Designing a minibinder against a uracil-DNA glycosylase-like protein

The target is a uracil-DNA glycosylase-like domain-containing protein from Erysipelotrichaceae, possibly represented here by a single domain.

Target sequence: MKATVKKVIHPLEAIYDEQSKVLILGSFPSVISRQDKMYYANKTNRFWSVMEALFNEEITDHALFCHKYHIAIWDVIRSCTIAGSSDSSIKNVKTNDIAGLVQKTNIKLIVTTGKKAATLYEQYIHLDIPHISLPSTSAANAKMKLEKLVNEYQKIKEVL

Starting binder sequence: NLDDLVEAQLLFQEALSDRFPDDEDLLEDFYDFMQEQMIKQAEDSPSIYVWEFNGLTFTYDVDRKRVRITR

Backbone model:
Amino acid sequence: MKATVKKVIHPLEAIYDEQSKVLILGSFPSVISRQDKMYYANKTNRFWSVMEALFNEEITDHALFCHKYHIAIWDVIRSCTIAGSSDSSIKNVKTNDIAGLVQKTNIKLIVTTGKKAATLYEQYIHLDIPHISLPSTSAANAKMKLEKLVNEYQKIKEVL
Amino acid sequence: NLDDLVEAQLLFQEALSDRFPDDEDLLEDFYDFMQEQMIKQAEDSPSIYVWEFNGLTFTYDVDRKRVRITR
């Protein structure tokens, strides 16, 4: 049982600029994303494949792509405690300052990826900006194939 | 190696989704577990991977590209 309880702190800077129009939020970066200091770094996560399909563009620099298309990326959780490696054990949540980021940007739409991020957003964040929940791009959401994910994520282009 | 671990995760996530379609926590917890294995075992190239997780045994045969989840 590697179910040691430990506090984890979000180690990544948000990707954003003053022109950002869509904010995409997960719950908390994965172990590989934290290790590599890169959003959606797990090779089985389809997030960047979805973005490439949406914009018909190969992505070689994630931050540059986000700035080009006015996309901001962050997560709801700033810190929490986790037992072992289980996302389902998350407790003692403290959130990132989403309101502060929105004030520095031109965000028109907030998107949460996956049910956990949507639940956390609705529980902790209360802003007068439209929010939609889109399906998780992780391999854990195996029933949602890439083509269907791309169709669901088309909604972000309506405000860009 | 990492390519084998990526393939294993994809096959196991599909098998878990088929067998336990309503257990979203299991699918997410296994996803997190596999990331740890990718970090630990990226340099290894065994012909068979065996993991114990959540009371189940996960076996991946690299050459046959077959997964098995057993109690």

The site consists mostly of loops, which the 71-residue binder meets with two helices. Helix 1 lies against target Lys43, Thr44, Ala139, Lys143 and Lys145. Helix 2 runs from target Lys115 and Lys116, past the Ser85–Ser88 and Ser138–Ala140 loops, to target Asn42, Ser30, Ile32 and Gln35. Every structure and effect described here is a prediction, and none rests on measurement.

Each variant makes one replacement in the binder and is compared with the parent, the best design so far.

1. Leu27→His changes a helix 2 residue that only grazes target Ala140. The variant is predicted to bind more tightly and becomes the parent. His27 rests against Ala140, which suggests that its flat ring fits beside this small side chain better than branched leucine does.

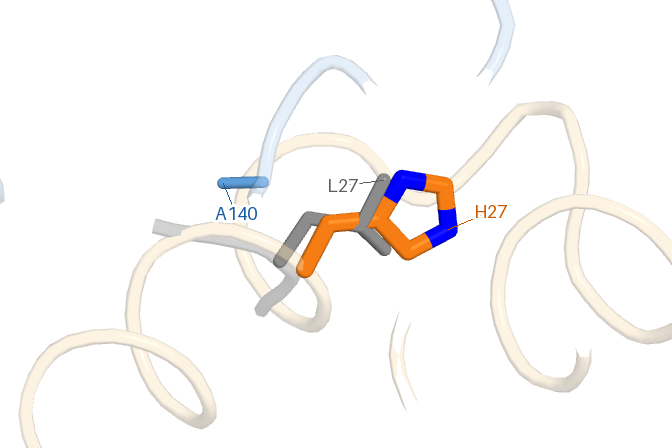
Leu27→His beside target Ala140, with the old side chain in gray, the new one in orange and the target residue in blue. The close-ups each come from a single predicted structure, whose polar contacts are dashed; the text counts only contacts that most of the models share.

2. Glu24→Lys reverses the charge of a helix 2 residue that forms salt bridges with target Lys115 and Lys143 in the parent. The variant is predicted to bind far more weakly and is dropped. It cannot be placed reliably on the target, so its contacts are unknown, but repulsion from the two lysines is a likely cause.

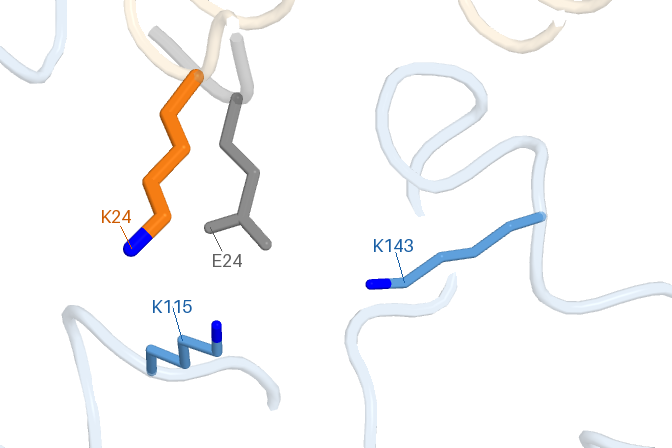
Glu24→Lys, laid onto the parent's pose, with target Lys115 and Lys143.

3. Asp18→Glu lengthens an acidic side chain in helix 1 that has no lasting contact with the target. Predicted binding is essentially unchanged, and the parent stays. Glutamate finds no steady partner either, so the added length appears to offer nothing.

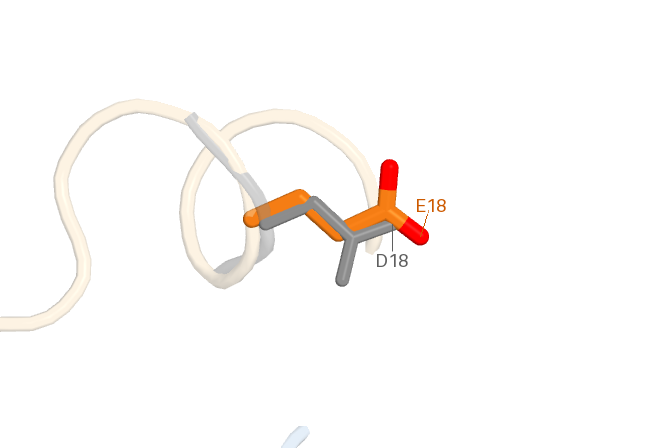
Asp18→Glu, with no target residue near enough to be drawn.

4. Ile39→Ala shortens a helix 2 side chain that lies against target Gln35. This variant is predicted to bind more weakly, so isoleucine remains. Alanine only skims target Val31, Ile32 and Gln35. Although binder Gln35 gains a hydrogen bond to target Asn42, binder His27 and Met38 lose their packing against target Ala140 and Ile32, respectively. A methyl group is probably too small to seat this end of the helix.

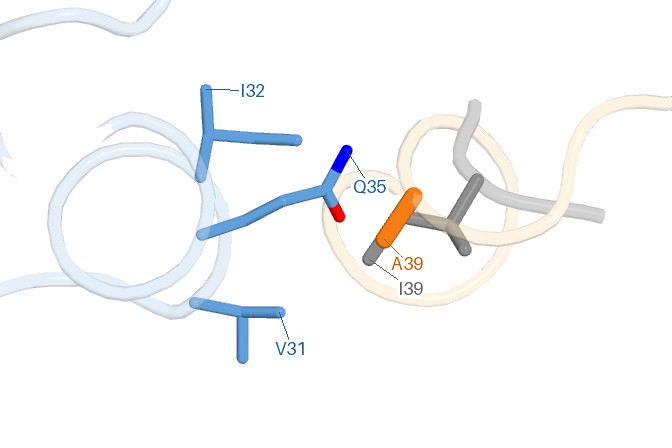
Ile39→Ala with target Val31, Ile32 and Gln35.

5. Ile39→Met puts a longer, unbranched side chain at the same contact with target Gln35. The result is a design predicted to bind more weakly, and it is set aside. Methionine reaches target Val31 as well as Gln35, but binder Tyr31 no longer rests on target Ser138, nor binder Met38 on target Ile32. Shape seems to matter here, since a hydrophobic side chain can add a contact while unsettling its neighbours.

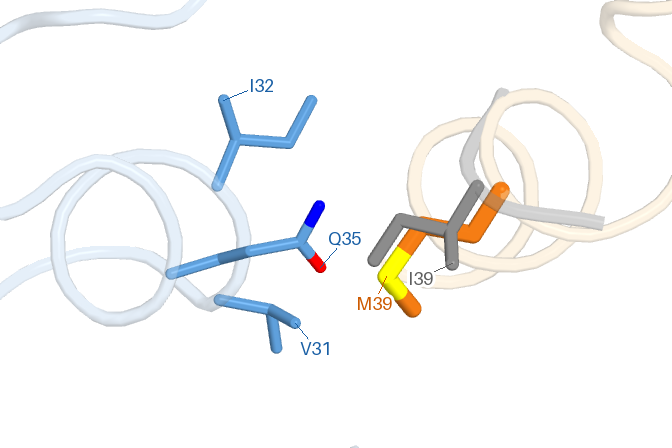
Ile39→Met with target Val31, Ile32 and Gln35.

6. Glu24→Leu removes the charge that pairs with target Lys115 and Lys143. The variant is predicted to bind about as tightly as the parent and is not adopted. Leucine makes no persistent contact, so the salt bridges appear dispensable. The penalty for lysine at this position therefore probably comes from the added positive charge.

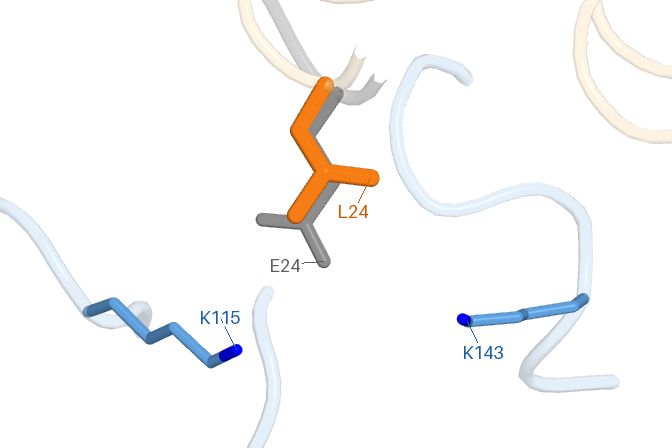
Glu24→Leu with target Lys115 and Lys143.

7. His27→Tyr enlarges the ring that sits against target Ala140. With tyrosine, the design is predicted to bind far more weakly, and histidine is kept. Tyr27 still lies against Ala140, so the contacts do not explain the loss. One possibility is that the space suits only a smaller side chain.

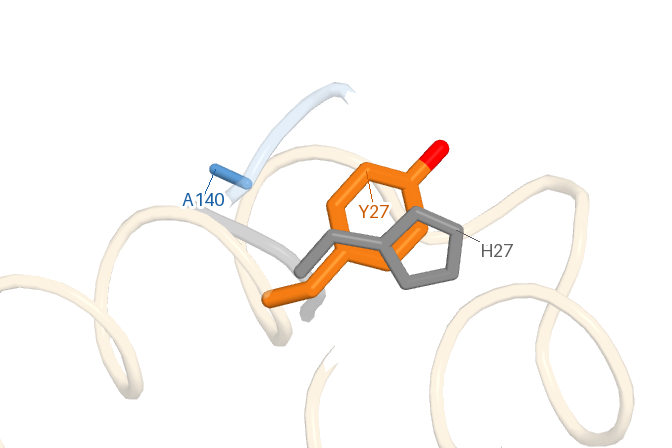
His27→Tyr beside target Ala140.

8. Asp32→Pro replaces a helix 2 residue that touches target Ser85 and lies near the like charge of target Asp87. The variant is predicted to bind far more weakly and is discarded. No dependable bound arrangement emerges. Proline lacks the amide hydrogen needed for helical hydrogen bonding, so distortion of helix 2 probably outweighs any relief from repulsion.

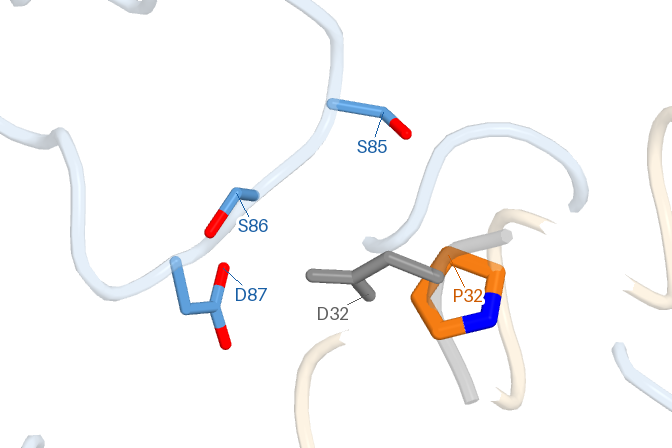
Asp32→Pro, laid onto the parent's pose, with target Ser85, Ser86 and Asp87.

9. Gln35→Glu turns an amide in the binder's helix 2 into a carboxylate. The glutamine hydrogen-bonds to target Ser30 and to the backbone of target Ile32, a residue it also leans against. The variant is predicted to bind far more tightly and becomes the parent, carrying His27 with it. Glu35 keeps those contacts and adds hydrogen bonds to target Asn42 and the backbone of target Val31. A carboxylate accepts hydrogen bonds through both oxygens, which likely suits this cluster of donors. Elsewhere, binder Gln9 gains a hydrogen bond to target Asn42 and binder Ile39 meets target Val31, while binder Val6 and Tyr31 lose their packing against target Thr44 and Ser138, respectively.

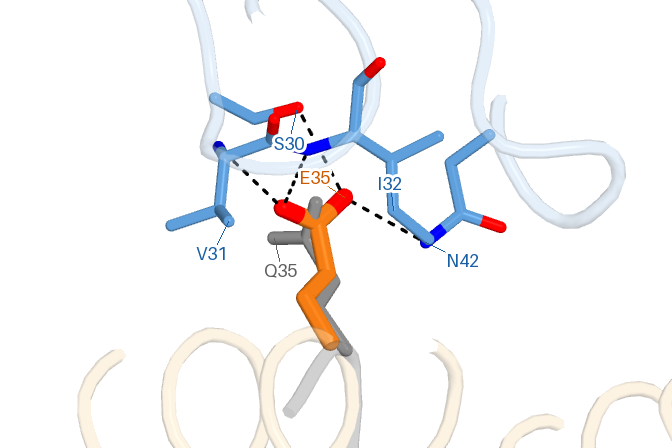
Binder Gln35→Glu with target Ser30, Val31, Ile32 and Asn42.

10. Glu14→Leu replaces a helix 1 residue that forms a salt bridge with target Lys145. Predicted binding hardly moves, and the parent is retained. Leucine brushes target Ala142 and Lys145, and binder Val6 regains its contact with target Thr44. The salt bridge seems to contribute little, as often happens when water competes for both charges.

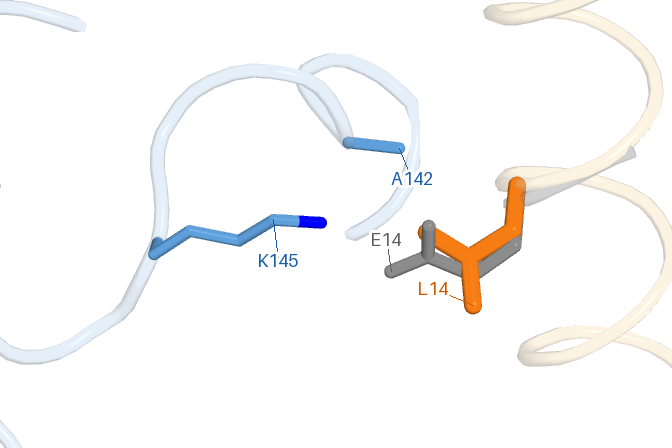
Glu14→Leu with target Ala142 and Lys145.

11. Asp29→Tyr places an aromatic ring in helix 2, where aspartate makes only glancing contact with target Ser86. The variant is predicted to bind much as the parent does and is not carried forward. Tyrosine lies against target Ser86 and Ser88 and hydrogen-bonds to the latter. These gains may be offset elsewhere, because binder Gln13 loses its packing against target Ala140, as does binder Ile39 against target Val31.

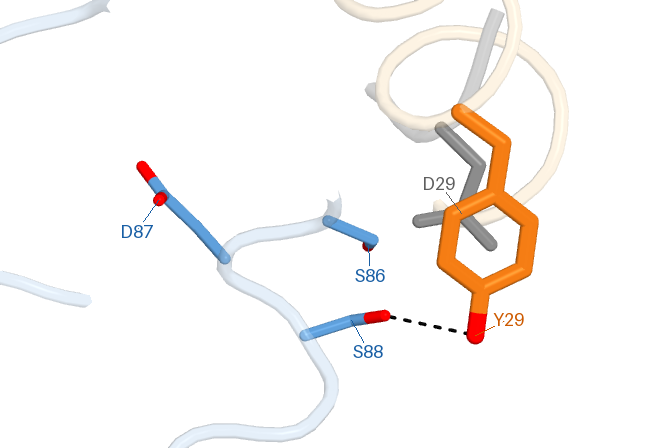
Asp29→Tyr with target Ser86, Asp87 and Ser88.

12. Glu24→Tyr exchanges the acidic partner of target Lys115 and Lys143 for a large, neutral ring. Predicted affinity stays level, so glutamate remains. Tyrosine only just reaches Lys143. As with leucine, the position appears able to give up its salt bridges provided that it does not become positive.

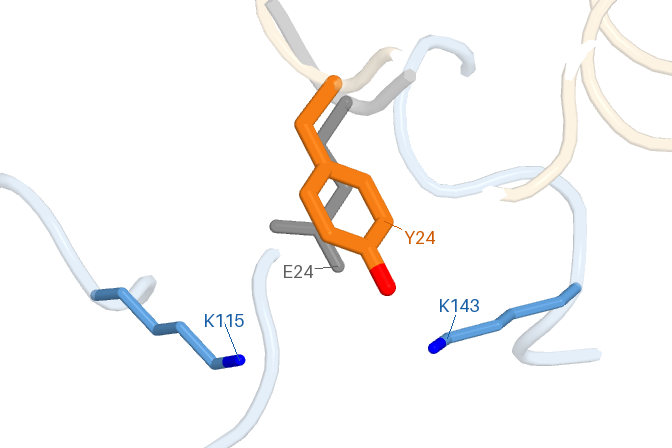
Glu24→Tyr with target Lys115 and Lys143.

13. Asp29→Pro changes the residue that lightly touches target Ser86. This design is predicted to bind more weakly and is dropped. Proline has no steady partner, binder Glu24 loses its salt bridge with target Lys115, and binder His27 no longer rests on target Ala140. Since tyrosine is tolerated here, the likely cause is a disturbed helix 2 backbone.

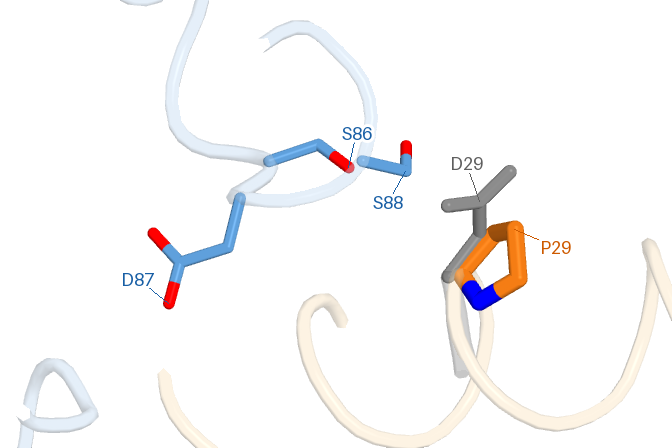
Asp29→Pro with target Ser86, Asp87 and Ser88.

14. Asp32→His removes the negative charge close to target Asp87. No appreciable change in binding is predicted, and the parent stands. Histidine sits against Asp87 and hydrogen-bonds to it. Binder Val6 regains target Thr44, while binder Glu24 loses its salt bridge with target Lys143. The like-charge pair apparently costs little, and the tolerance of histidine supports a backbone explanation for the effect of proline here.

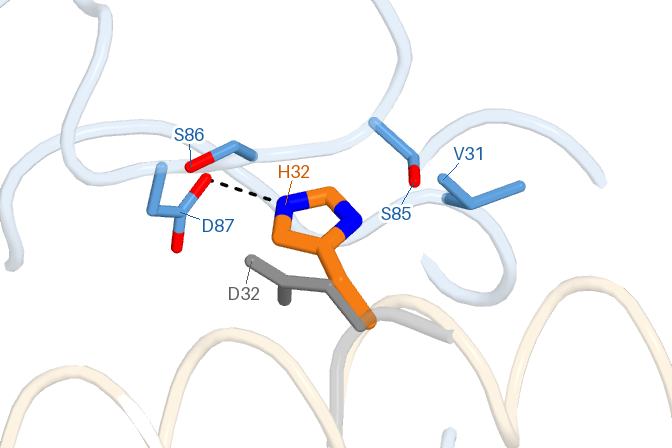
Asp32→His with target Val31, Ser85, Ser86 and Asp87.

15. Ile39→Val takes one carbon from a side chain that now lies against target Val31 and Gln35. The variant is predicted to bind about equally well, and isoleucine is kept. Valine makes only light contact with target Val31, Ile32 and Gln35. Unlike alanine and methionine, it shares isoleucine's β-branched shape, which may preserve the neighbouring packing, although those two replacements belong to an earlier parent.

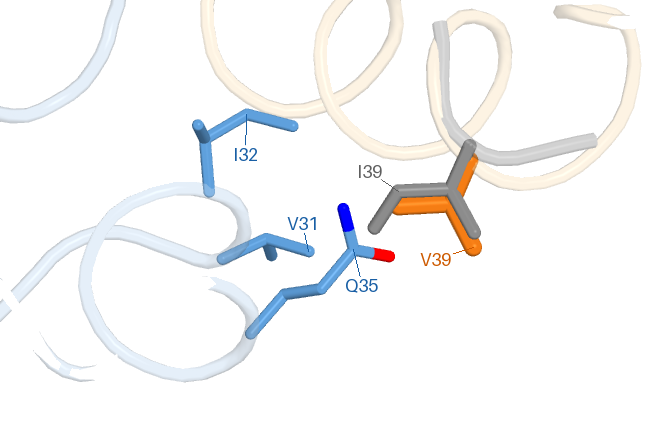
Ile39→Val with target Val31, Ile32 and Gln35.

16. Glu28→Val replaces the helix 2 residue that forms a salt bridge with target Lys116. Predicted binding is about the same, so the replacement is not kept. Valine settles against target Asp87, binder Asp29 gains a hydrogen bond to target Ser88, and binder Glu36 meets target Ser85. Either these contacts compensate or the salt bridge is worth little.

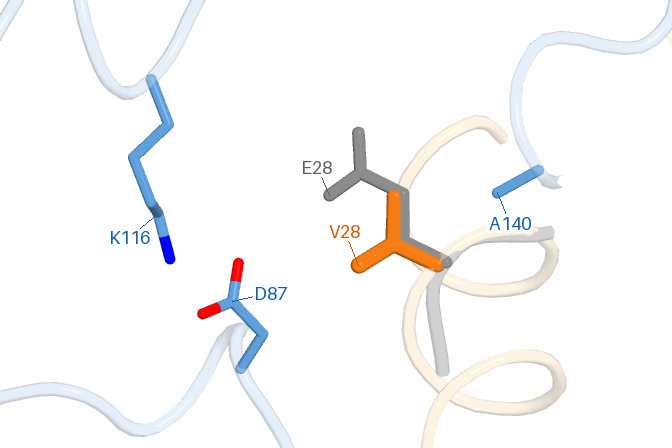
Glu28→Val with target Asp87, Lys116 and Ala140.

17. Asp3→Trp puts a large aromatic group in helix 1, where aspartate grazes target Lys43. The variant roughly matches the parent in predicted affinity and is set aside. Tryptophan forms no lasting contact, presumably because this position lies at the fringe of the interface.

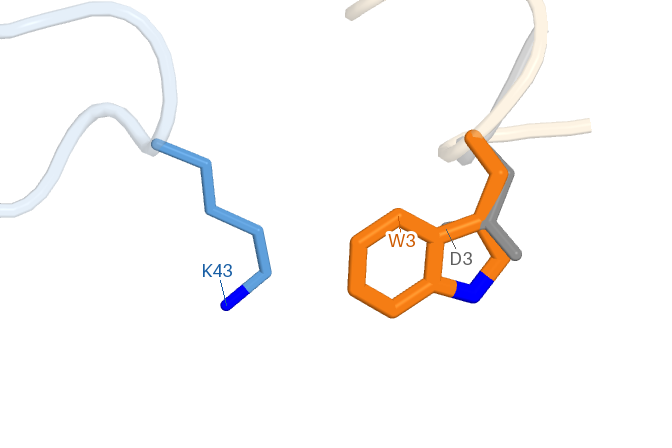
Asp3→Trp with target Lys43.

18. Asp29→Glu extends the acid that just reaches target Ser86. Binding is predicted to remain much the same, and aspartate stays. Glutamate forms a hydrogen bond to Ser86, but such a bond may merely replace one to water while restricting a flexible side chain.

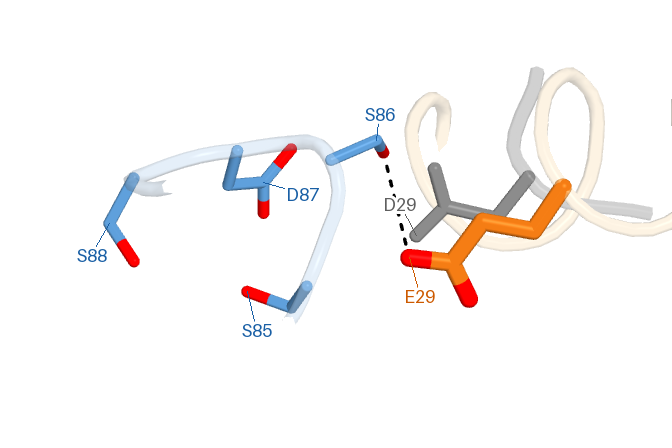
Asp29→Glu with target Ser85, Ser86, Asp87 and Ser88.

19. Gln13→Met substitutes a nonpolar side chain for a helix 1 amide that lies against target Ala139 and Ala140. Predicted binding shows no clear shift, and the parent is retained. Methionine covers the same alanines, suggesting that either side chain can supply this packing. Binder Val6 regains target Thr44, and the backbone of binder Pro21 hydrogen-bonds to target Lys143. In exchange, binder Glu24 loses its salt bridge with that lysine, and binder His27 its packing against target Ala140.

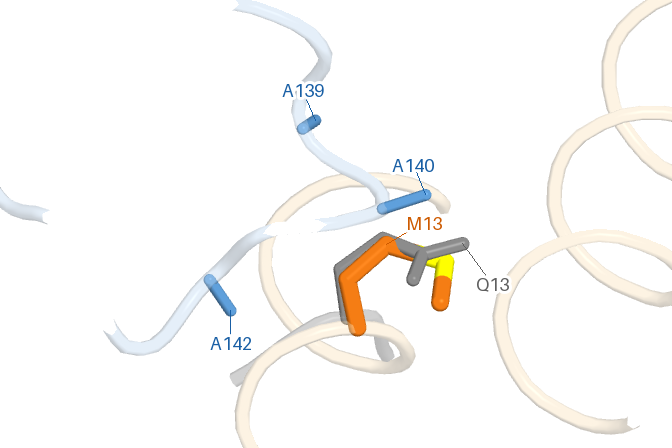
Gln13→Met with target Ala139, Ala140 and Ala142.

The best design overall is variant 9, which carries Leu27→His + Gln35→Glu. It is predicted to bind far more tightly than the starting design, and its interface is modelled with confidence.

Final binder sequence: NLDDLVEAQLLFQEALSDRFPDDEDLHEDFYDFMEEQMIKQAEDSPSIYVWEFNGLTFTYDVDRKRVRITR

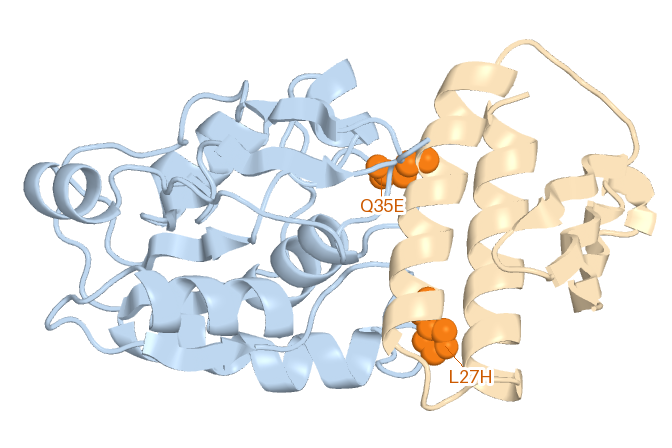
The whole final complex, with the target in pale blue, the binder in pale orange and the side chains changed by Leu27→His + Gln35→Glu as orange spheres.

Against this target, the predictions favor above all a glutamate at binder position 35, where it can accept hydrogen bonds from target Ser30, Asn42 and the backbone of Val31 and Ile32. They also favor histidine over leucine or tyrosine at binder position 27, beside target Ala140, and a β-branched hydrophobic residue, isoleucine or valine, at binder position 39.

Around these positions, binder Tyr31 meets target Asn42, Ala139 and Ala140, binder Met38 rests on target Ile32, and binder Val6, Gln9 and Leu10 line the target's Asn42–Thr44 loop. No variant replaces these residues, so their importance is inferred from contacts alone.

The predictions are largely indifferent to the replacements tried at binder positions 3, 13 and 18, to neutral residues introduced singly at 14, 24 or 28, and to extra hydrogen bonds from 29 or 32. They disfavor lysine at binder position 24, which faces the target's own lysines, tyrosine at 27, alanine or methionine at 39, and proline at 29 or 32 within helix 2.